# Designing an antibody against an Erythrobacteraceae host attachment protein

Target, host attachment protein from Erythrobacteraceae: MKIATGTLVMAMDGSKAHLFKNAGDTQKPLLEPISSHQAANPRSSEQGTDRPGRSFSSGSPRRSAMGETDLHDLAETDFVREASQLLDKTQQEHDRGVILLASPTVLGEFRKCCPERLRPSILAEIGKDVVNHAPDKIVSIIDAVDG

Starting Fv (heavy chain H: and light chain L:, each numbered sequentially): VH: EVQLVQSGAEVKKPGASVKVSCKASGYTSDFYITYWVRQAPGQGLEWIGEIWTLFGRKNFNEKFKSRATLTVDTSTSTAYLELSSLRSEDTAVYYCARNIAHSYWGQGTLVTVSS VL: DIQMTQSPSSLSASVGDRVTITCKASQNINYNLAWFQQKPGKAPKGLIYSAGYLQSGVPSRFSGSGSGTDFTLTISSLQPEDFATYYCQQSDFIPRTFGQGTKVEIK

Structure prediction before any mutation:
Amino acid sequence: MKIATGTLVMAMDGSKAHLFKNAGDTQKPLLEPISSHQAANPRSSEQGTDRPGRSFSSGSPRRSAMGETDLHDLAETDFVREASQLLDKTQQEHDRGVILLASPTVLGEFRKCCPERLRPSILAEIGKDVVNHAPDKIVSIIDAVDG
Amino acid sequence: EVQLVQSGAEVKKPGASVKVSCKASGYTSDFYITYWVRQAPGQGLEWIGEIWTLFGRKNFNEKFKSRATLTVDTSTSTAYLELSSLRSEDTAVYYCARNIAHSYWGQGTLVTVSS
Amino acid sequence: DIQMTQSPSSLSASVGDRVTITCKASQNINYNLAWFQQKPGKAPKGLIYSAGYLQSGVPSRFSGSGSGTDFTLTISSLQPEDFATYYCQQSDFIPRTFGQGTKVEIK
């Protein structure tokens, strides 16, 4: 898949998001960083509200209180929601298409919270976690996708 | 081009607080993280913390977390660092900086803490 | 906290020399390393993002390389305006941490 000039590219997981713009062309893409976002402590970032899964089925051998895994999942969901809102604002300002790269699980969370205005601008969702890859490797992964 | 303009130098006594401002001028719509760094005289750079300018999410160096407050006013494109319970060791130039995409730095604010 | 160690702490060089500065992280930081230049009495200036990306307006004589724990800043032909202190910074972990700096002086 080729990346048009000015296309926004977001690589993310549950705690990091890197936002780029293609400052090059389709033949020689250059992912120029716009911003990088990171959650410091997933447990503390989500503690101000209701916990998901607090109601359990009776008779289930579940923990009686929310564990570290449940708090971690809440923090990741909150981070993905914030990243989607950031992407929406950036897309409004740039008025360009968007390519997303994340694991299928993170893409699933993104779809649940994606602002309605942003949806038509999403050109592709690539189910690969590339958040720790160099920008030129991200370009190679996008280029390898049939499109 | 974006410029970050910080508030002027401050002289404070131990135990006081200081509030340093950092205003963006020019094109500012792409700024999403403001981070704060200090440099004691003759020393290297030390990261204090950061704030997402749009959402108010904060990350701190634990060394400062109990004394540092980070805020933003998106209507004026201004970020603030407030550091309380000042000590002589807090004497430093305080810098704001923004976004990896364009690594913009303020001119620095000298804070002097002395009796 | 991730410790960032720069080498050398200082060096003397002449205009036109090739200069190499290294930065070593105490843990794998992937590509999340930046390089900054600072002149006396001035704020730092960003040079390199994501280990090898030039900031806008930075001359092509600057280059960065590396990943994981070992990173290098190279100035291919030193110019008079390049005499400064250089810092690396990791941004993969909180707190973000800087190297101690490398001062590049005129020979």

All structures and binding effects here are computed rather than measured.

## D to S at position L:92

Does D to S at position L:92 raise, lower or preserve predicted binding? It lowers it sharply.

In the starting design, L:D92 in CDR-L3 forms a salt bridge with target K16 and a backbone hydrogen bond to target Q38. The serine variant cannot be placed reliably on the target, plausibly because it lacks the charge to pair with lysine. The aspartate stays.

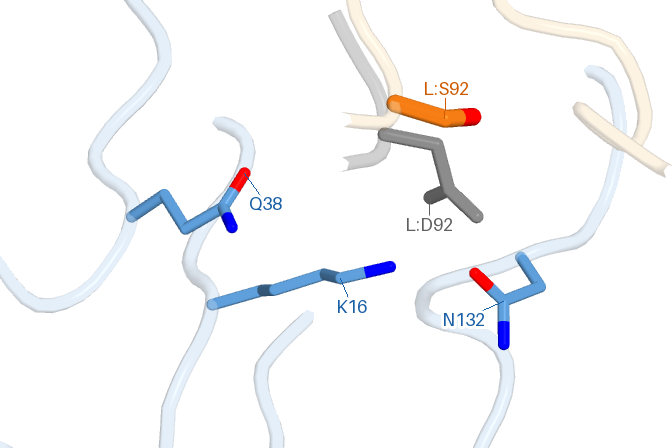
D to S at position L:92, with the old side chain gray, the new one orange, and target K16, Q38 and N132 blue. Here and below, any dashes link polar atoms that lie close in one sampled model; some don't hold up in repeat predictions, and the text doesn't count them.

## S to I at position H:29

Would S to I at position H:29 make the binder better? Probably not; it looks far worse than the starting design.

H:S29 in CDR-H1 only grazes target K89 and E93. With isoleucine, no dependable binding arrangement emerges. A bulkier, branched side chain may fit poorly here, though such light contacts cannot establish that. The change is dropped.

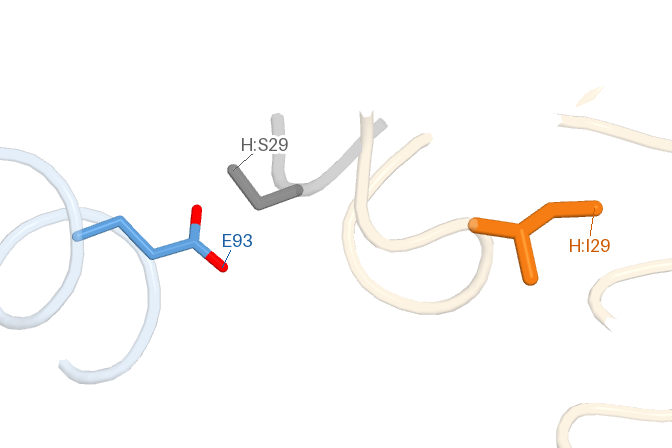
S to I at position H:29 near target E93, with the variant overlaid on the earlier pose.

## Y to F at position L:53

Does Y to F at position L:53 impair binding? No, it improves predicted binding over the starting design.

L:Y53 in CDR-L2 rests against target P135. With the hydroxyl gone, the binder shifts and L:F53 lies against target E32 and P33. H:D30 gains a salt bridge with target K89, H:F55 meets target H37, and H:R57 packs against target E82, while L:S50 leaves target P135. The benefit may come from this broader resettling. This variant becomes the best design so far.

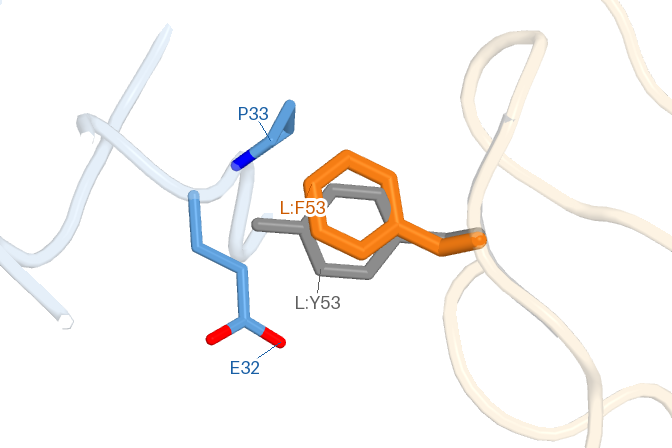
Y to F at position L:53 near target E32 and P33, with the old binder overlaid on the new pose.

## D to Y at position H:30

Is D to Y at position H:30 expected to raise, lower or preserve binding? To lower it greatly.

In the best design so far, H:D30 in CDR-H1 pairs with target K89. Tyrosine replaces that charge with a large neutral ring, and the binder's placement becomes uncertain. Either the lost salt bridge or the added bulk could be responsible. H:D30 is kept.

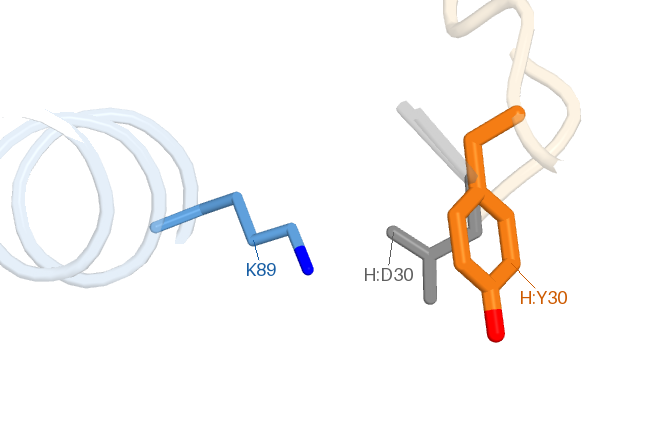
D to Y at position H:30 near target K89, overlaid on the earlier pose.

## F to D at position L:53

Would F to D at position L:53 improve the binder? Probably not; it looks much worse.

The L:F53 ring lies against target E32 and P33, whereas the aspartate variant finds no convincing fit. Aspartate offers proline little nonpolar surface and may repel the glutamate, drawbacks that neither tyrosine nor phenylalanine has. L:F53 remains.

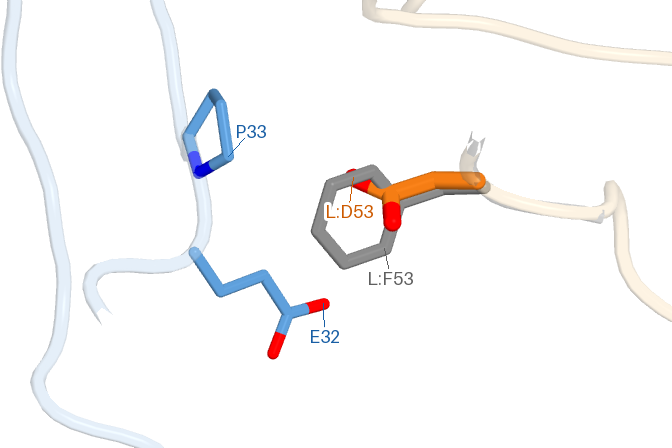
F to D at position L:53 near target E32 and P33, overlaid on the earlier pose.

## D to Y at position L:92

Does D to Y at position L:92 impair binding? Yes, predicted binding is severely impaired.

L:D92 now has a hydrogen bond to target H18 alongside its salt bridge with target K16. Tyrosine leaves no trustworthy model of the complex. Since a small and a large neutral replacement both fare badly, the negative charge is probably what matters. The change is discarded.

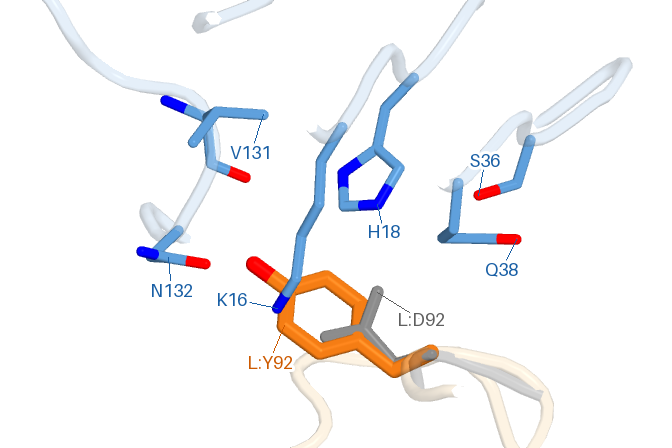
D to Y at position L:92 near target K16, H18 and Q38, overlaid on the earlier pose.

## F to G at position L:93

Does F to G at position L:93 raise, lower or preserve modelled binding? It lowers it by a wide margin.

L:F93 in CDR-L3 merely brushes target K16, yet the glycine variant cannot be positioned with confidence. Direct contacts do not explain this. Glycine may loosen the loop that presents neighboring L:D92. The phenylalanine stays.

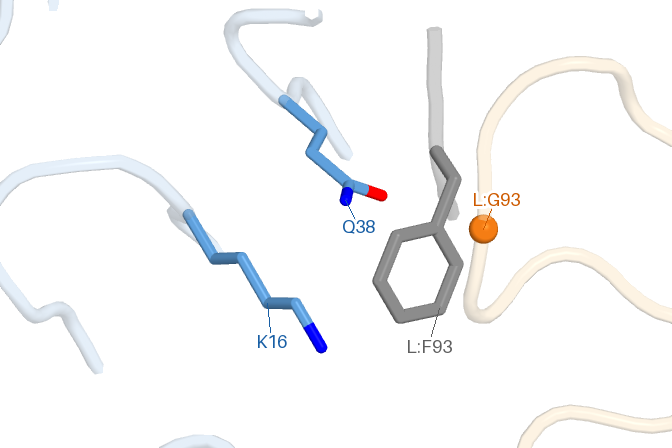
F to G at position L:93 near target K16 and Q38.

## F to M at position H:31 and N to M at position L:30

Would F to M at position H:31, together with N to M at position L:30, make the binder better? Probably not; it looks worse.

H:F31 in CDR-H1 touches target L86 and K89, while methionine keeps only the lysine contact. L:N30 in CDR-L1 hydrogen-bonds to the backbone of target H133; methionine, lacking the amide, instead lies against target N132 and H133.

Elsewhere, H:L54 loses its packing with target Q85, H:R57 its packing with target E82, and L:D92 its hydrogen bond to target H18. Neither change can be blamed alone, and neither is kept.

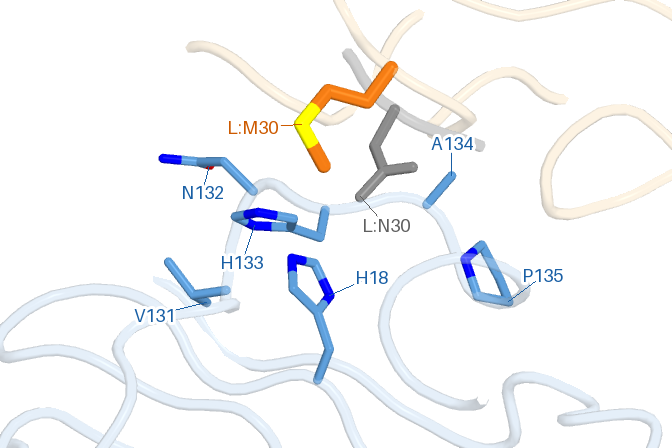
N to M at position L:30 near target N132 and H133.

## Y to W at position L:31

Does Y to W at position L:31 weaken binding? No, it is predicted to strengthen it.

L:Y31 in CDR-L1 contacts target F20, P33 and P135. Tryptophan leaves target P33 but covers target H18, F20, A134 and P135, and hydrogen-bonds to the backbone of target H133. Its larger ring system, which carries an NH donor, seems to suit this largely nonpolar patch.

H:A101 gains contact with target I34, and L:N30 moves its hydrogen bond from target H133 to N132. L:D92 takes over a backbone hydrogen bond to target Q38 from L:S91, while losing its bond to target H18. This is now the best design so far.

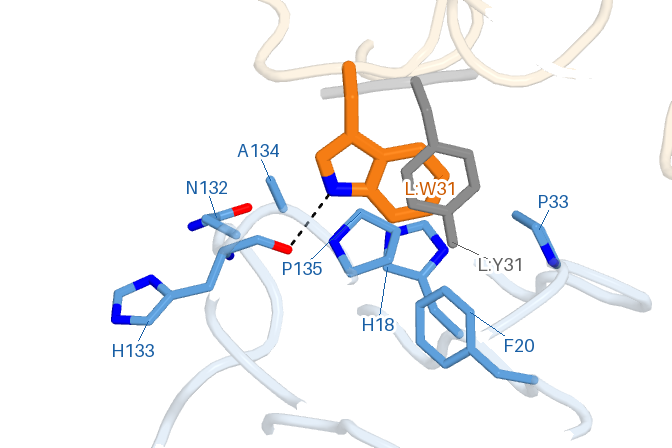
Y to W at position L:31 near target H18, F20, H133, A134 and P135.

## F to R at position H:55

Does computed binding rise, fall or hold with F to R at position H:55? It falls steeply.

H:F55 in CDR-H2 leans on target E82. Although arginine could in principle pair with that glutamate, the variant has no reliable docked position. H:R57 is already close by, so another long, positive side chain may be hard to accommodate. The change is dropped.

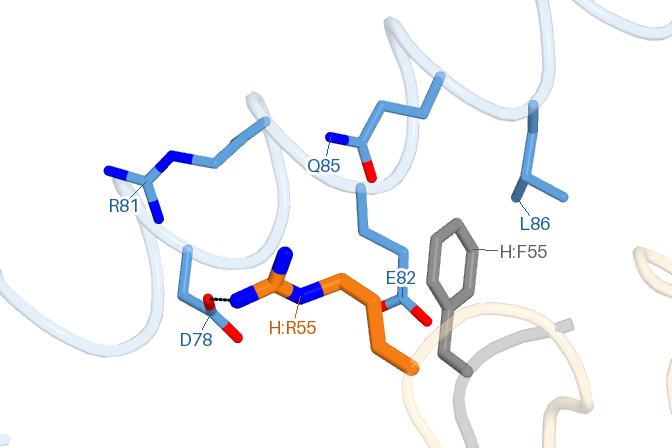
F to R at position H:55 near target D78, R81, E82 and Q85.

## I to Q at position L:94

Would I to Q at position L:94 give a better binder? Probably not; it looks far worse.

L:I94 in CDR-L3 sits against target Q38 and A40. Glutamine trades this packing for a hydrogen bond to the backbone of target A39. Also lost are the packing of H:R57 with target E82, that of H:A101 with target I34, and a backbone hydrogen bond between L:D92 and target K16. The new polar contact apparently cannot compensate, and L:I94 stays.

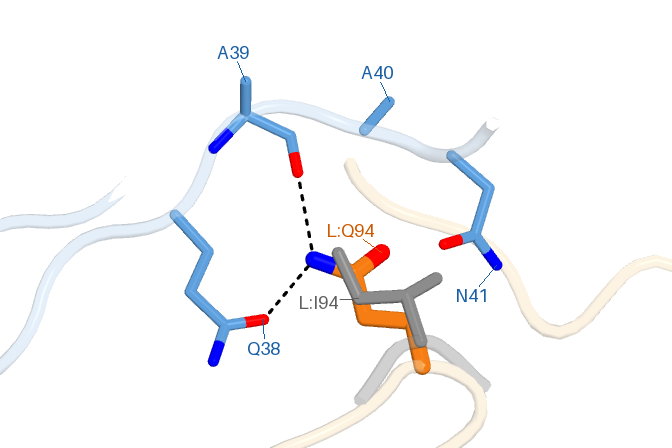
I to Q at position L:94 near target Q38, A39 and A40.

## W to F at position H:52

Does W to F at position H:52 impair binding? No, modelled binding improves.

H:W52 in CDR-H2 both packs against and hydrogen-bonds to target H37. Phenylalanine retains only the packing, and L:Y49 loses a hydrogen bond to target E32. These losses do not account for the gain, though the smaller ring may fit more easily. H:F52 joins the best design so far.

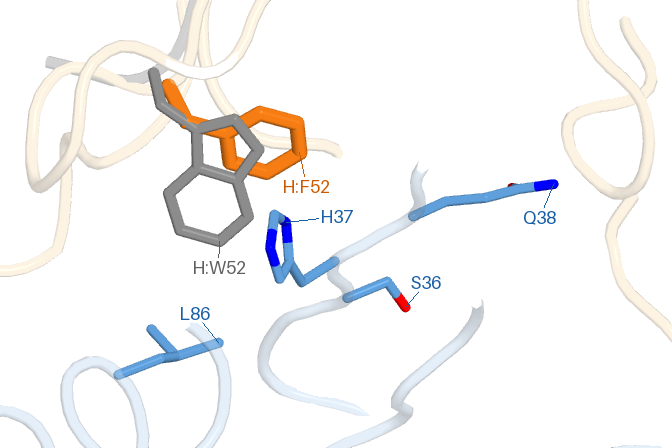
W to F at position H:52 near target S36, H37 and Q38.

## S to G at position H:29 and F to V at position H:55

Do S to G at position H:29 and F to V at position H:55 together raise, lower or preserve predicted binding? They raise it.

By this stage H:S29 touches and hydrogen-bonds to target E93, which glycine scarcely reaches. H:F55 contacts target H37 and E82, while valine sits against E82 and Q85 on the target's helix. H:D30 ends up near the like charge of target E93, a possible cost.

Smaller side chains may let these loops settle against the helix, but their separate contributions are unknown. Both changes are carried forward.

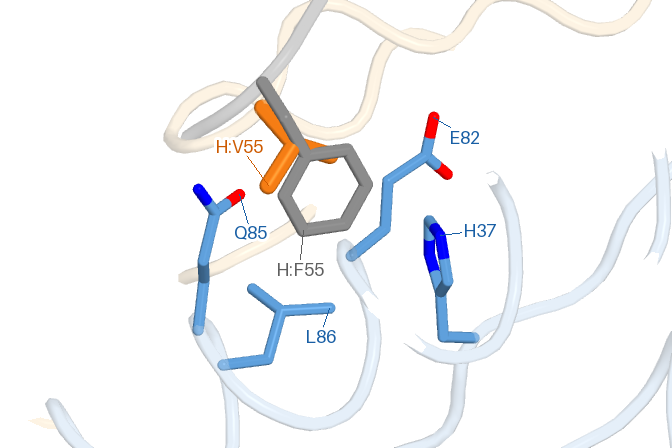
F to V at position H:55 near target H37, E82 and Q85.

## I to H at position H:100

Would I to H at position H:100 make the binder better? Probably not; it looks about the same.

Neither residue makes lasting contact with the target from this CDR-H3 position, which may explain the indifference. H:I100 is retained.

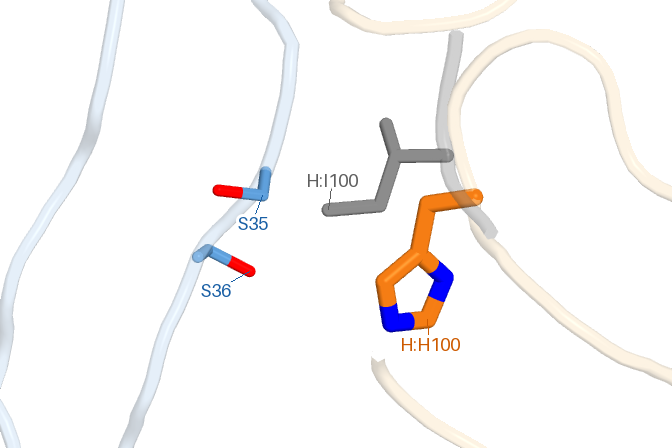
I to H at position H:100 near target S35 and S36.

## The resulting design and what the target wants

The best design overall carries H:G29, H:F52, H:V55, L:W31 and L:F53. It is predicted to bind far better than the starting design, with a confidently modelled interface.

Its sequence: VH: EVQLVQSGAEVKKPGASVKVSCKASGYTGDFYITYWVRQAPGQGLEWIGEIFTLVGRKNFNEKFKSRATLTVDTSTSTAYLELSSLRSEDTAVYYCARNIAHSYWGQGTLVTVSS VL: DIQMTQSPSSLSASVGDRVTITCKASQNINWNLAWFQQKPGKAPKGLIYSAGFLQSGVPSRFSGSGSGTDFTLTISSLQPEDFATYYCQQSDFIPRTFGQGTKVEIK

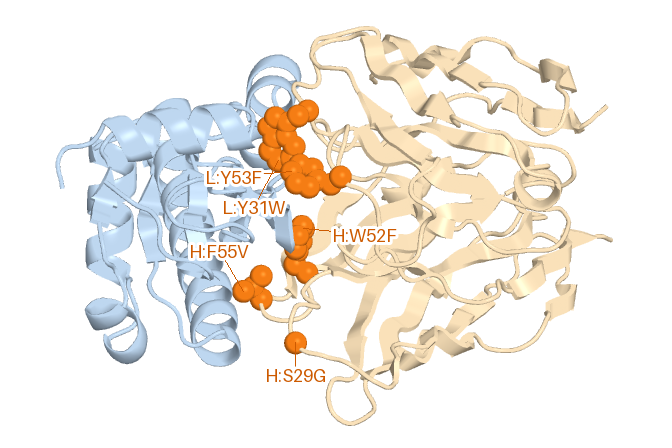
The final complex, with the target pale blue, the binder pale orange and side chains that differ from the start as orange spheres.

On the light chain, the predictions favor a negative charge at L:92 facing target K16, and nonpolar packing at L:94 against target Q38 and A40. They prefer tryptophan at L:31, covering target H18, F20 and H133 to P135, and phenylalanine at L:53, against target L30, E32 and P33.

On the heavy chain, they favor phenylalanine at H:52 against target H37, and glycine at H:29 combined with valine at H:55. H:Y32, H:L54 and H:R57 also engage the target's helix between E82 and E93 in the model, although no variant tests them.

The predictions argue against neutral replacements at L:92, aspartate at L:53, glycine at L:93, glutamine at L:94, isoleucine at H:29, tyrosine at H:30, arginine at H:55, and the paired methionines at H:31 and L:30. Overall, they favor keeping the charge pair with target K16 while adjusting the size and shape of the nonpolar side chains across the interface.